# Mutating a nanobody against an ArsR-family regulator

The target was an ArsR-family transcriptional regulator from Thermovirga.

Target sequence: MICYNDNKNYERKVEILKAMAHPVRLAILEKLRAGDMCACVIADMFESDRTTVSKHLAILKKAGLVDDIKEGRNIIYHLKMPCILDVMPCIEKVINQERERKCCSSGSE

Starting nanobody, numbered sequentially along the chain: QVQLQESGGGLVQAGGSLRLSCAASGSIYGINAMTWYRQAPGKQREWVATMLKDGRTYYASSVEGRFTLSRDNAKNTVYLQMNSLKPEDTAVYYCNLWVKYDHYWGQGTQVTVSS

Predicted structure:
Amino acid sequence: MICYNDNKNYERKVEILKAMAHPVRLAILEKLRAGDMCACVIADMFESDRTTVSKHLAILKKAGLVDDIKEGRNIIYHLKMPCILDVMPCIEKVINQERERKCCSSGSE
Amino acid sequence: QVQLQESGGGLVQAGGSLRLSCAASGSIYGINAMTWYRQAPGKQREWVATMLKDGRTYYASSVEGRFTLSRDNAKNTVYLQMNSLKPEDTAVYYCNLWVKYDHYWGQGTQVTVSS
Repeated sequence: MICYNDNKNYERKVEILKAMAHPVRLAILEKLRAGDMCACVIADMFESDRTTVSKHLAILKKAGLVDDIKEGRNIIYHLKMPCILDVMPCIEKVINQERERKCCSSGSE
Repeated sequence: QVQLQESGGGLVQAGGSLRLSCAASGSIYGINAMTWYRQAPGKQREWVATMLKDGRTYYASSVEGRFTLSRDNAKNTVYLQMNSLKPEDTAVYYCNLWVKYDHYWGQGTQVTVSS
């Protein structure tokens, strides 16, 4: 008997990946991997409109990547699944490989 | 290339004080934030305090009123004055510097508060 529970659920996987697919949202996730952080600090760090950063946080929360907790006047954000960022070193290797192919110099930037 | 150097850690009795320093070396423009985190053994890294480019400061509730950030803009150095230290403040303290989308870490400095 072969019983495969091979539900890849690509639609849901894509929803999560789309929530990550923005420079600000990736930066937010990387910052939260370092530690929980107040929404006010997150908003001010990007020098963006606070409404825009709030929309980014809402996108991440809807995708299940972060949660928030009220603590006094502050809203503290938490990265629920830090392992989601384990793909980033591999992506960085791809980027570095592209730089080396395009540039005949020994530079790493 | 930016390098961060933490200093000022050590052993202190409960109720005592320490002042941590985080100095950024190298040529850097547009520092957005300098942040302190700490990590106690067996625990996740915890946000402690952040100073923004414009000087605004934010503190975790567990340290508010006891810890104070200050800076020397000419030296690109942020200081964390830690007063009324408690054993639960025992941790390795890490400095983090945020510049646009890049961030840099120091190696950490040990703070141990004995009862």

All structures and binding outcomes described here were computed rather than measured.

## Thr35Gly + Leu52Val

Thr35Gly + Leu52Val impaired predicted binding. In the parent sequence, Thr35 in CDR1 had grazed target Met37, and Leu52 in CDR2 had rested against target Asp44. Both replacements were smaller and may have left gaps, but the candidate had no reliable pose in which to check.

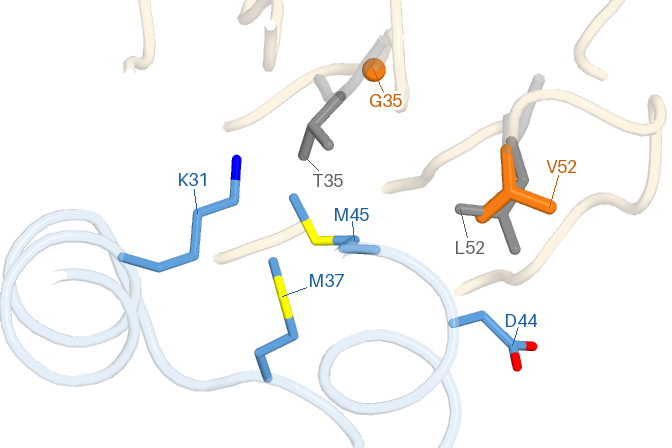
Thr35Gly + Leu52Val overlaid on the parent pose near target Lys31, Met37, Asp44 and Met45, with old side chains gray, new ones orange and target residues blue. Here and below, any dashes link polar atoms that lie close in one sampled model; the text goes by what most predictions agree on, which may be fewer bonds.

## Leu52Arg

Carrying Leu52Arg, the binder was predicted to interact far more weakly than the parent sequence, and it could not be placed with confidence. Arginine might seem a natural partner for target Asp44, but binder Arg56 already formed a salt bridge there. A further positive charge, with target Arg50 also nearby, may have suited the site less than a compact hydrocarbon.

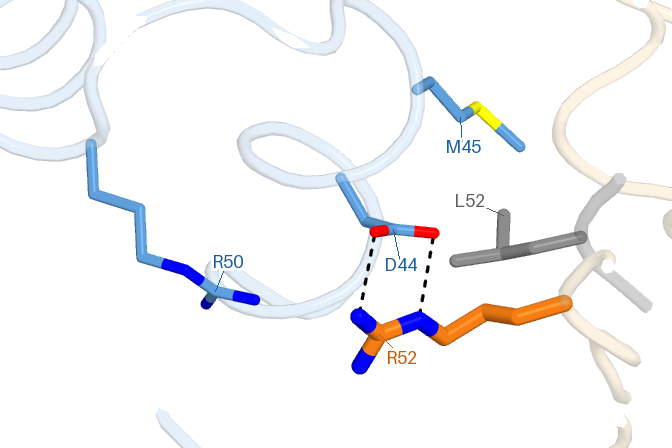
Leu52Arg with target Asp44, Met45 and Arg50.

## Tyr58Phe

Tyr58Phe made the binder less sticky toward the target in the model. Tyr58 in CDR2 had lain against target Cys40 and Val41 while hydrogen-bonding to Asp44. Phenylalanine kept the ring but lacked the hydroxyl, so the missing hydrogen bond was a likely cause, although the new pose was uncertain.

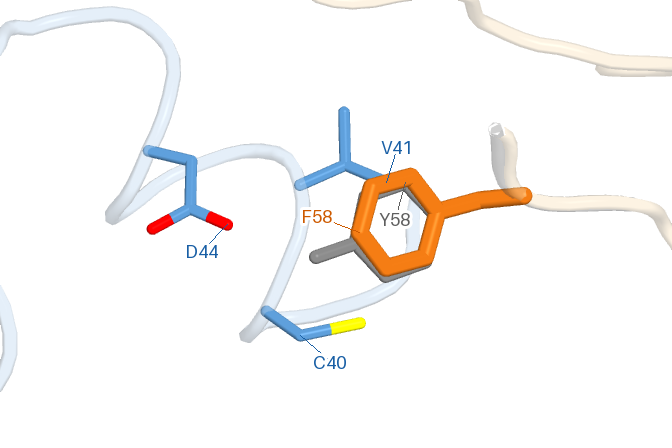
Tyr58Phe overlaid on the parent pose beside target Cys40, Val41 and Asp44.

## Thr50Glu + Leu52Tyr

With Thr50Glu + Leu52Tyr, predicted binding dropped sharply and no dependable pose emerged. Thr50 in CDR2 had packed against target Val41. Glutamate brought charge to that nonpolar contact, while tyrosine added bulk where Leu52 had met target Asp44. Either could have been responsible.

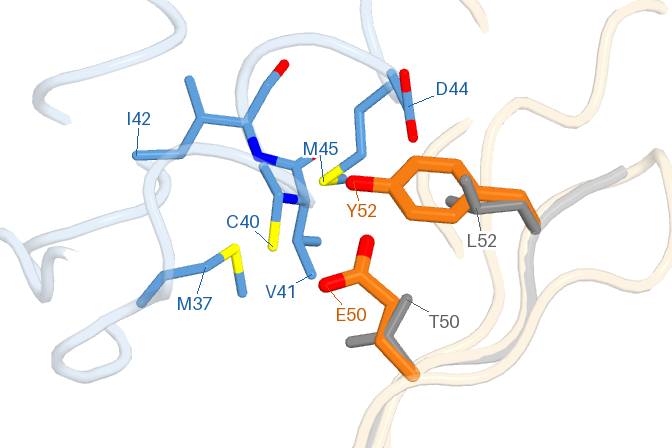
Thr50Glu + Leu52Tyr overlaid on the parent pose near target Met37, Val41, Asp44 and Met45.

## Tyr58His

Tyr58His improved predicted binding, and this candidate became the parent sequence. Like tyrosine, histidine packed against target Cys40 and Val41 and hydrogen-bonded to Asp44. Together with the phenylalanine result, this suggested that the position needed a ring able to donate a hydrogen bond. The shared contacts did not explain why histidine fared better.

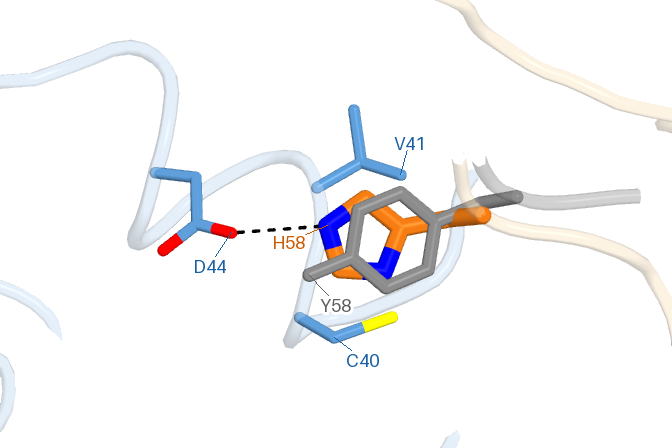
Tyr58His with target Cys40, Val41 and Asp44.

## Thr35Glu + Thr50Trp

Carrying Thr35Glu + Thr50Trp, the binder formed a weaker predicted interaction than the parent sequence. Thr35 had lightly touched target Lys31 and Met37, and Thr50 had met Val41. Glutamate could in principle pair with the lysine, but tryptophan may have been too large beside the valine. No trustworthy pose was available to test either idea.

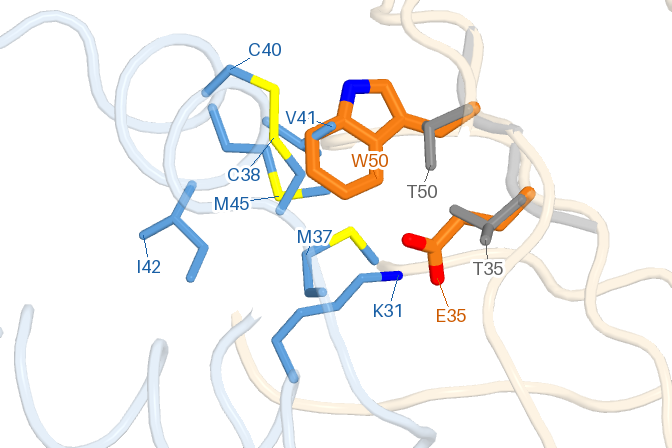
Thr35Glu + Thr50Trp overlaid on the parent pose near target Lys31, Met37, Val41 and Met45.

## Leu52Ala + Asn96Ser

Leu52Ala + Asn96Ser left the binder much less sticky in the model, with its placement unresolved. Alanine removed most of the side chain that had met target Asp44. Serine, being shorter than Asn96 in CDR3, may have been unable to keep its hydrogen bond to target Lys31.

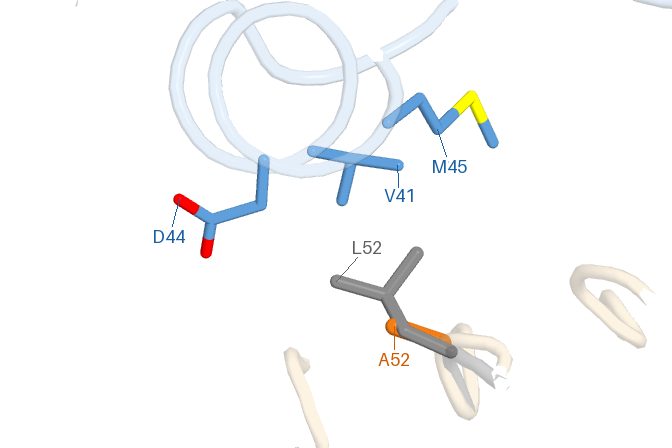
Leu52Ala overlaid on the parent pose beside target Val41, Asp44 and Met45.

## Leu52Trp + Tyr101Asn

With Leu52Trp + Tyr101Asn, modelled binding fell steeply. Tryptophan put a double ring where leucine had fitted against target Asp44, and asparagine replaced the CDR3 ring that had covered target Ala27. Crowding at position 52 was plausible, but the pose was unreliable and the two effects could not be separated.

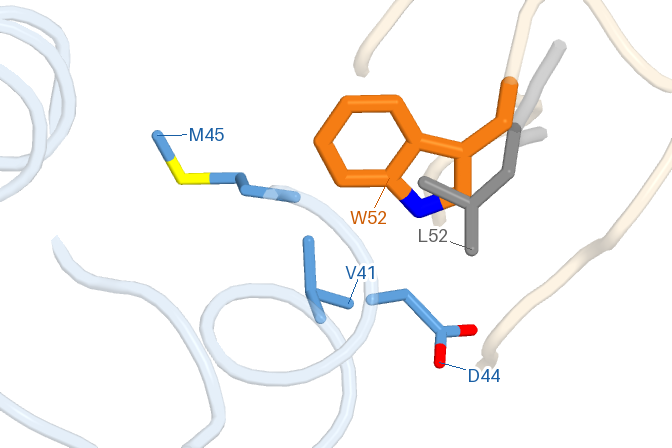
Leu52Trp with target Val41, Asp44 and Met45.

## Tyr59Leu + Trp98Leu

Tyr59Leu + Trp98Leu weakened predicted binding. Trp98 in CDR3 had spanned target Lys31, Met45 and Phe46, whereas leucine reached only the latter two. Position 59 in CDR2 lost its faint contact with target Asn74, and framework Trp47 lost its packing against target Ile76.

Binder Asn32 gained a hydrogen bond to the backbone of target Met45, and Tyr101 gained packing against target Pro23 and Val24. These gains apparently did not compensate. The broad tryptophan ring may have been needed to bridge the patch, though that mutation was not isolated.

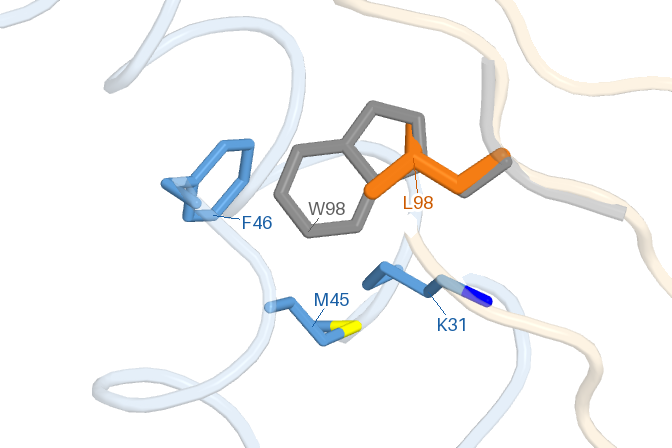
Trp98Leu beside target Lys31, Met45 and Phe46, with the parent binder overlaid on the new pose.

## Leu52Arg with His58

Carrying Leu52Arg, now alongside His58, the binder again had a far weaker predicted interaction than its parent sequence. Leucine's packing against target Asp44 gave way to an uncertain pose. The repeat supported the inference that a long, charged side chain fitted poorly here.

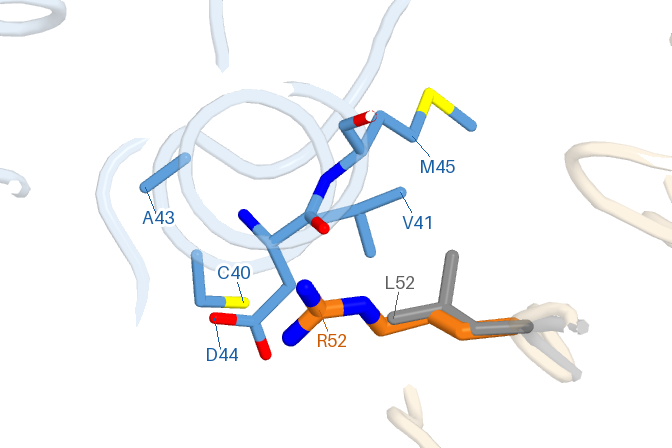
Leu52Arg overlaid on the parent pose near target Val41, Asp44 and Met45.

## Thr50Leu

Thr50Leu made the binder far less sticky in the model, and no convincing pose was found. Leucine might have seemed a good match for target Val41, but it is larger than threonine and has no hydroxyl. As the only mutation, it showed that extra hydrophobicity was not enough, perhaps because space was tight.

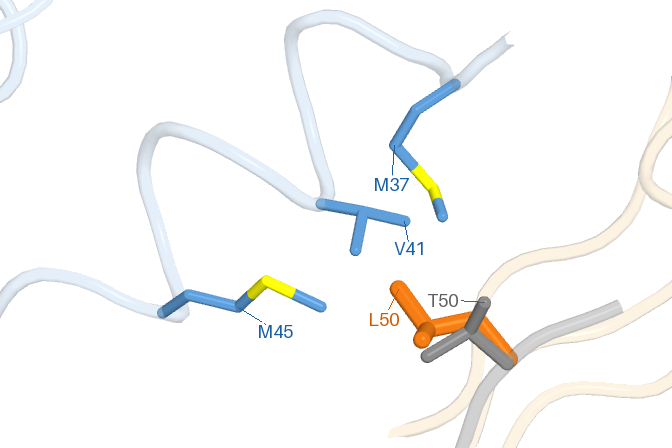
Thr50Leu overlaid on the parent pose beside target Met37, Val41 and Met45.

## Thr50Tyr + Asn96Gln

With Thr50Tyr + Asn96Gln, predicted binding dropped greatly and the pose became doubtful. Tyrosine offered a hydroxyl, but on a bulky ring where threonine had met target Val41. Glutamine lengthened the amide side chain that had hydrogen-bonded to target Lys31. Crowding at position 50 would fit the earlier results, though either mutation could have contributed.

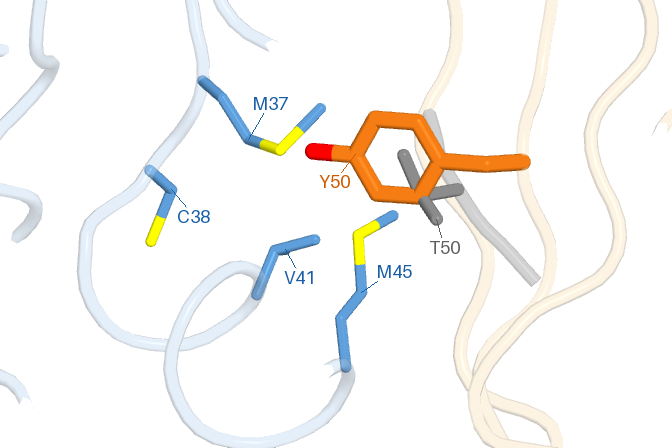
Thr50Tyr with target Met37, Cys38, Val41 and Met45.

## Tyr59Thr

Tyr59Thr left predicted binding about the same, and the parent sequence was retained. Both tyrosine and threonine only brushed target Asn74. The ring therefore seemed to contribute little, which also pointed toward Trp98Leu as the likelier cause of the earlier paired loss.

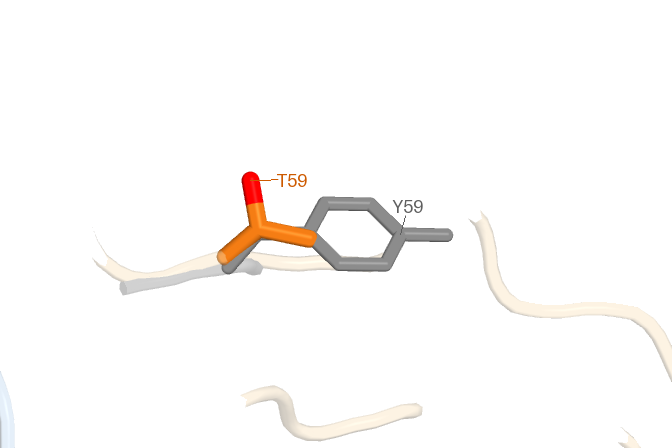
Tyr59Thr, with no target residue close enough to be drawn.

## Trp98Phe + His103Tyr

Carrying Trp98Phe + His103Tyr, the binder interacted much more weakly in the prediction and lacked a credible pose. Trp98 had covered target Lys31, Met45 and Phe46, while His103, also in CDR3, had lain against Lys31 and Ala34. One ring shrank and the other grew, so keeping both positions aromatic apparently did not preserve their fit around the lysine.

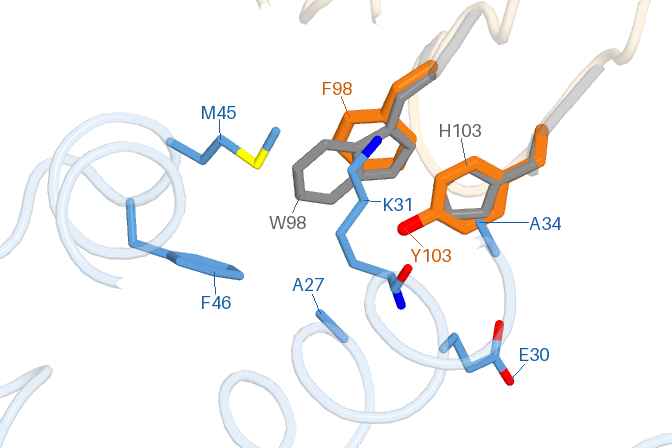
Trp98Phe + His103Tyr overlaid on the parent pose near target Lys31, Ala34, Met45 and Phe46.

## Thr50Ala

Thr50Ala rendered the binder less sticky in the model. Alanine still packed against target Val41, Leu52 now did so too, and the backbone of binder Lys53 gained a hydrogen bond to target Asp44. However, binder Arg56 lost its salt bridge with Asp44 and lay near the like charge of target Arg50. Threonine thus seemed to hold CDR2 in register, with both smaller and larger replacements faring worse.

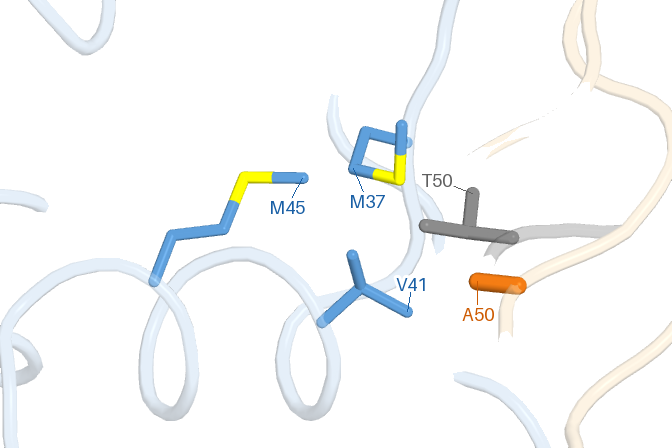
Thr50Ala with target Met37, Val41 and Met45.

## Leu52Asn + His103Val

With Leu52Asn + His103Val, computed binding fell markedly, leaving no reliable pose. Asparagine was close to leucine in size but brought a polar group to the contact with target Asp44. Valine removed the ring that had rested on target Lys31 and Ala34. Lost packing at either site could have accounted for the result.

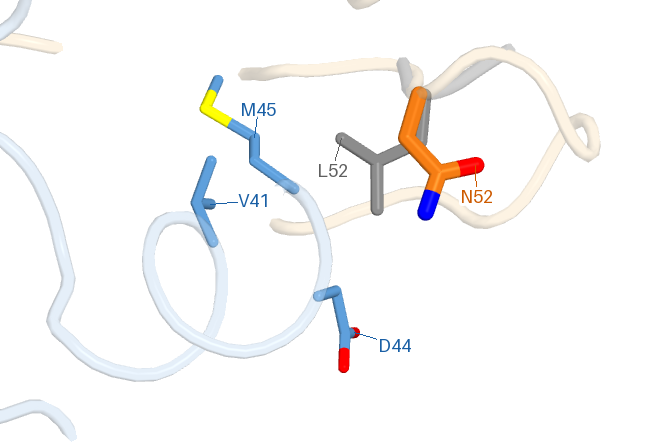
Leu52Asn overlaid on the parent pose beside target Val41, Asp44 and Met45.

## Arg56Tyr + Tyr59Glu

Arg56Tyr + Tyr59Glu severely impaired predicted binding, and the binder's placement was uncertain. Arg56 in CDR2 had both packed against target Asp44 and formed a salt bridge with it, which neutral tyrosine could not reproduce. Since Tyr59 had only skimmed target Asn74, position 56 was the stronger suspect, although the added glutamate charge could also have mattered.

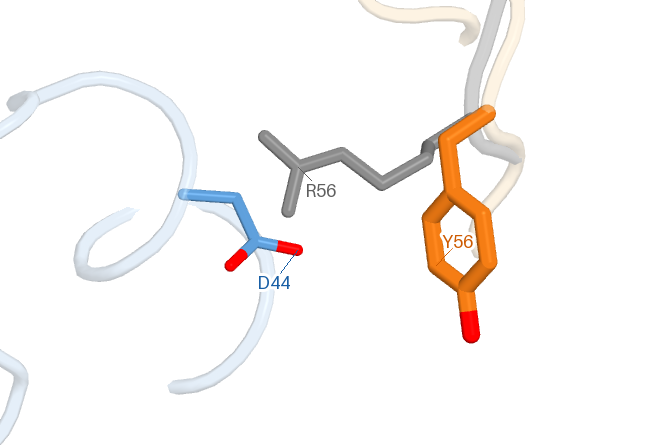
Arg56Tyr overlaid on the parent pose beside target Asp44.

## Ala33Asp + Tyr101Pro

Carrying Ala33Asp + Tyr101Pro, the binder formed a far stronger predicted interaction than the parent sequence, and both mutations were kept. In CDR1, aspartate packed against target Met45, which alanine had only grazed. Proline gave up tyrosine's contact with target Ala27 and just touched Glu30.

Binder Trp98 now reached Ala27, and His103 gained a hydrogen bond to the backbone of Glu30, while Asn96 lost its bond to target Lys31. Proline restricts backbone motion and may have reshaped CDR3 favorably, but neither mutation was tested alone.

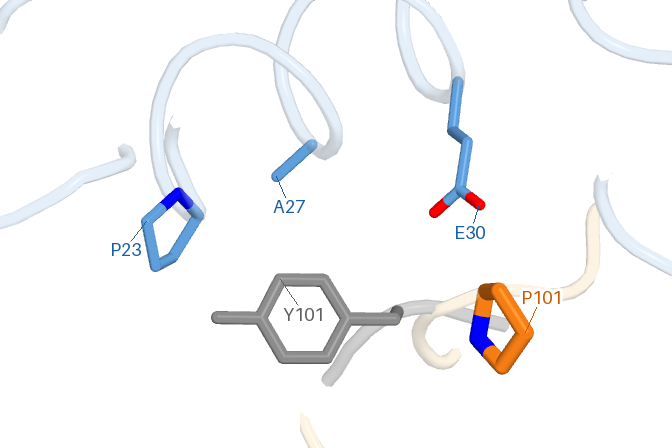
Tyr101Pro with target Pro23, Ala27 and Glu30.

## What the target wants from a binder

The best design combined Ala33Asp + Tyr58His + Tyr101Pro. It ranked far above the starting nanobody in predicted binding, and its modelled interface was confident.

Final sequence: QVQLQESGGGLVQAGGSLRLSCAASGSIYGINDMTWYRQAPGKQREWVATMLKDGRTHYASSVEGRFTLSRDNAKNTVYLQMNSLKPEDTAVYYCNLWVKPDHYWGQGTQVTVSS

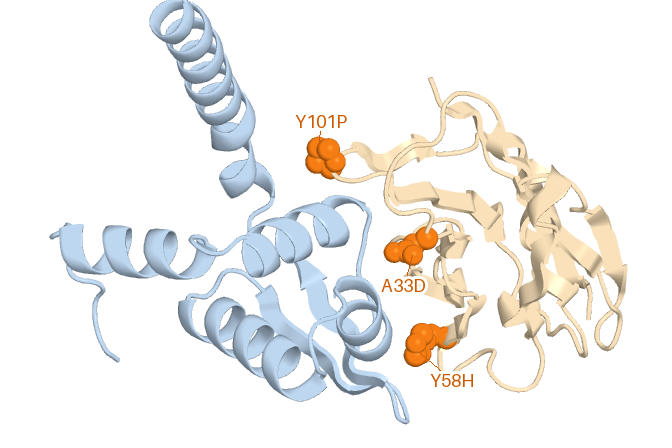
The final complex, with the target pale blue, the binder pale orange and the side chains that differ from the start shown as orange spheres.

Against the target helix bearing Cys40, Val41, Asp44 and Met45, the predictions favored a closely fitted CDR2. That meant a small threonine at 50 against Val41, leucine at 52 against Asp44 and Met45, and arginine at 56 for the salt bridge to Asp44. Position 58 favored a hydrogen-bonding ring, with histidine ahead of tyrosine and phenylalanine behind both.

In CDR3, the predictions favored keeping the broad Trp98 across target Ala27, Lys31, Met45 and Phe46. They also favored His103, which packed against Lys31 and Ala34 and hydrogen-bonded to the backbones of Glu30 and Lys31. Support for these two residues, for Arg56, and for binder Asp33 with Pro101 came from contacts and paired mutations.

The framework also carried part of the modelled interface, though it was never mutated. Binder Tyr37, Arg45 and Trp105 gathered around target Ala34, and Trp47 covered target Met37, Cys38, Val41 and Ile76. Binder Ser61 and Glu64 made polar contacts around target Arg73.

The predictions argued against resizing position 50, removing the hydrogen-bond donor at 58, and replacing Leu52, most clearly with arginine. Shrinking Trp98 or removing the charge at 56 also looked unfavorable, whereas position 59 tolerated threonine with little predicted change.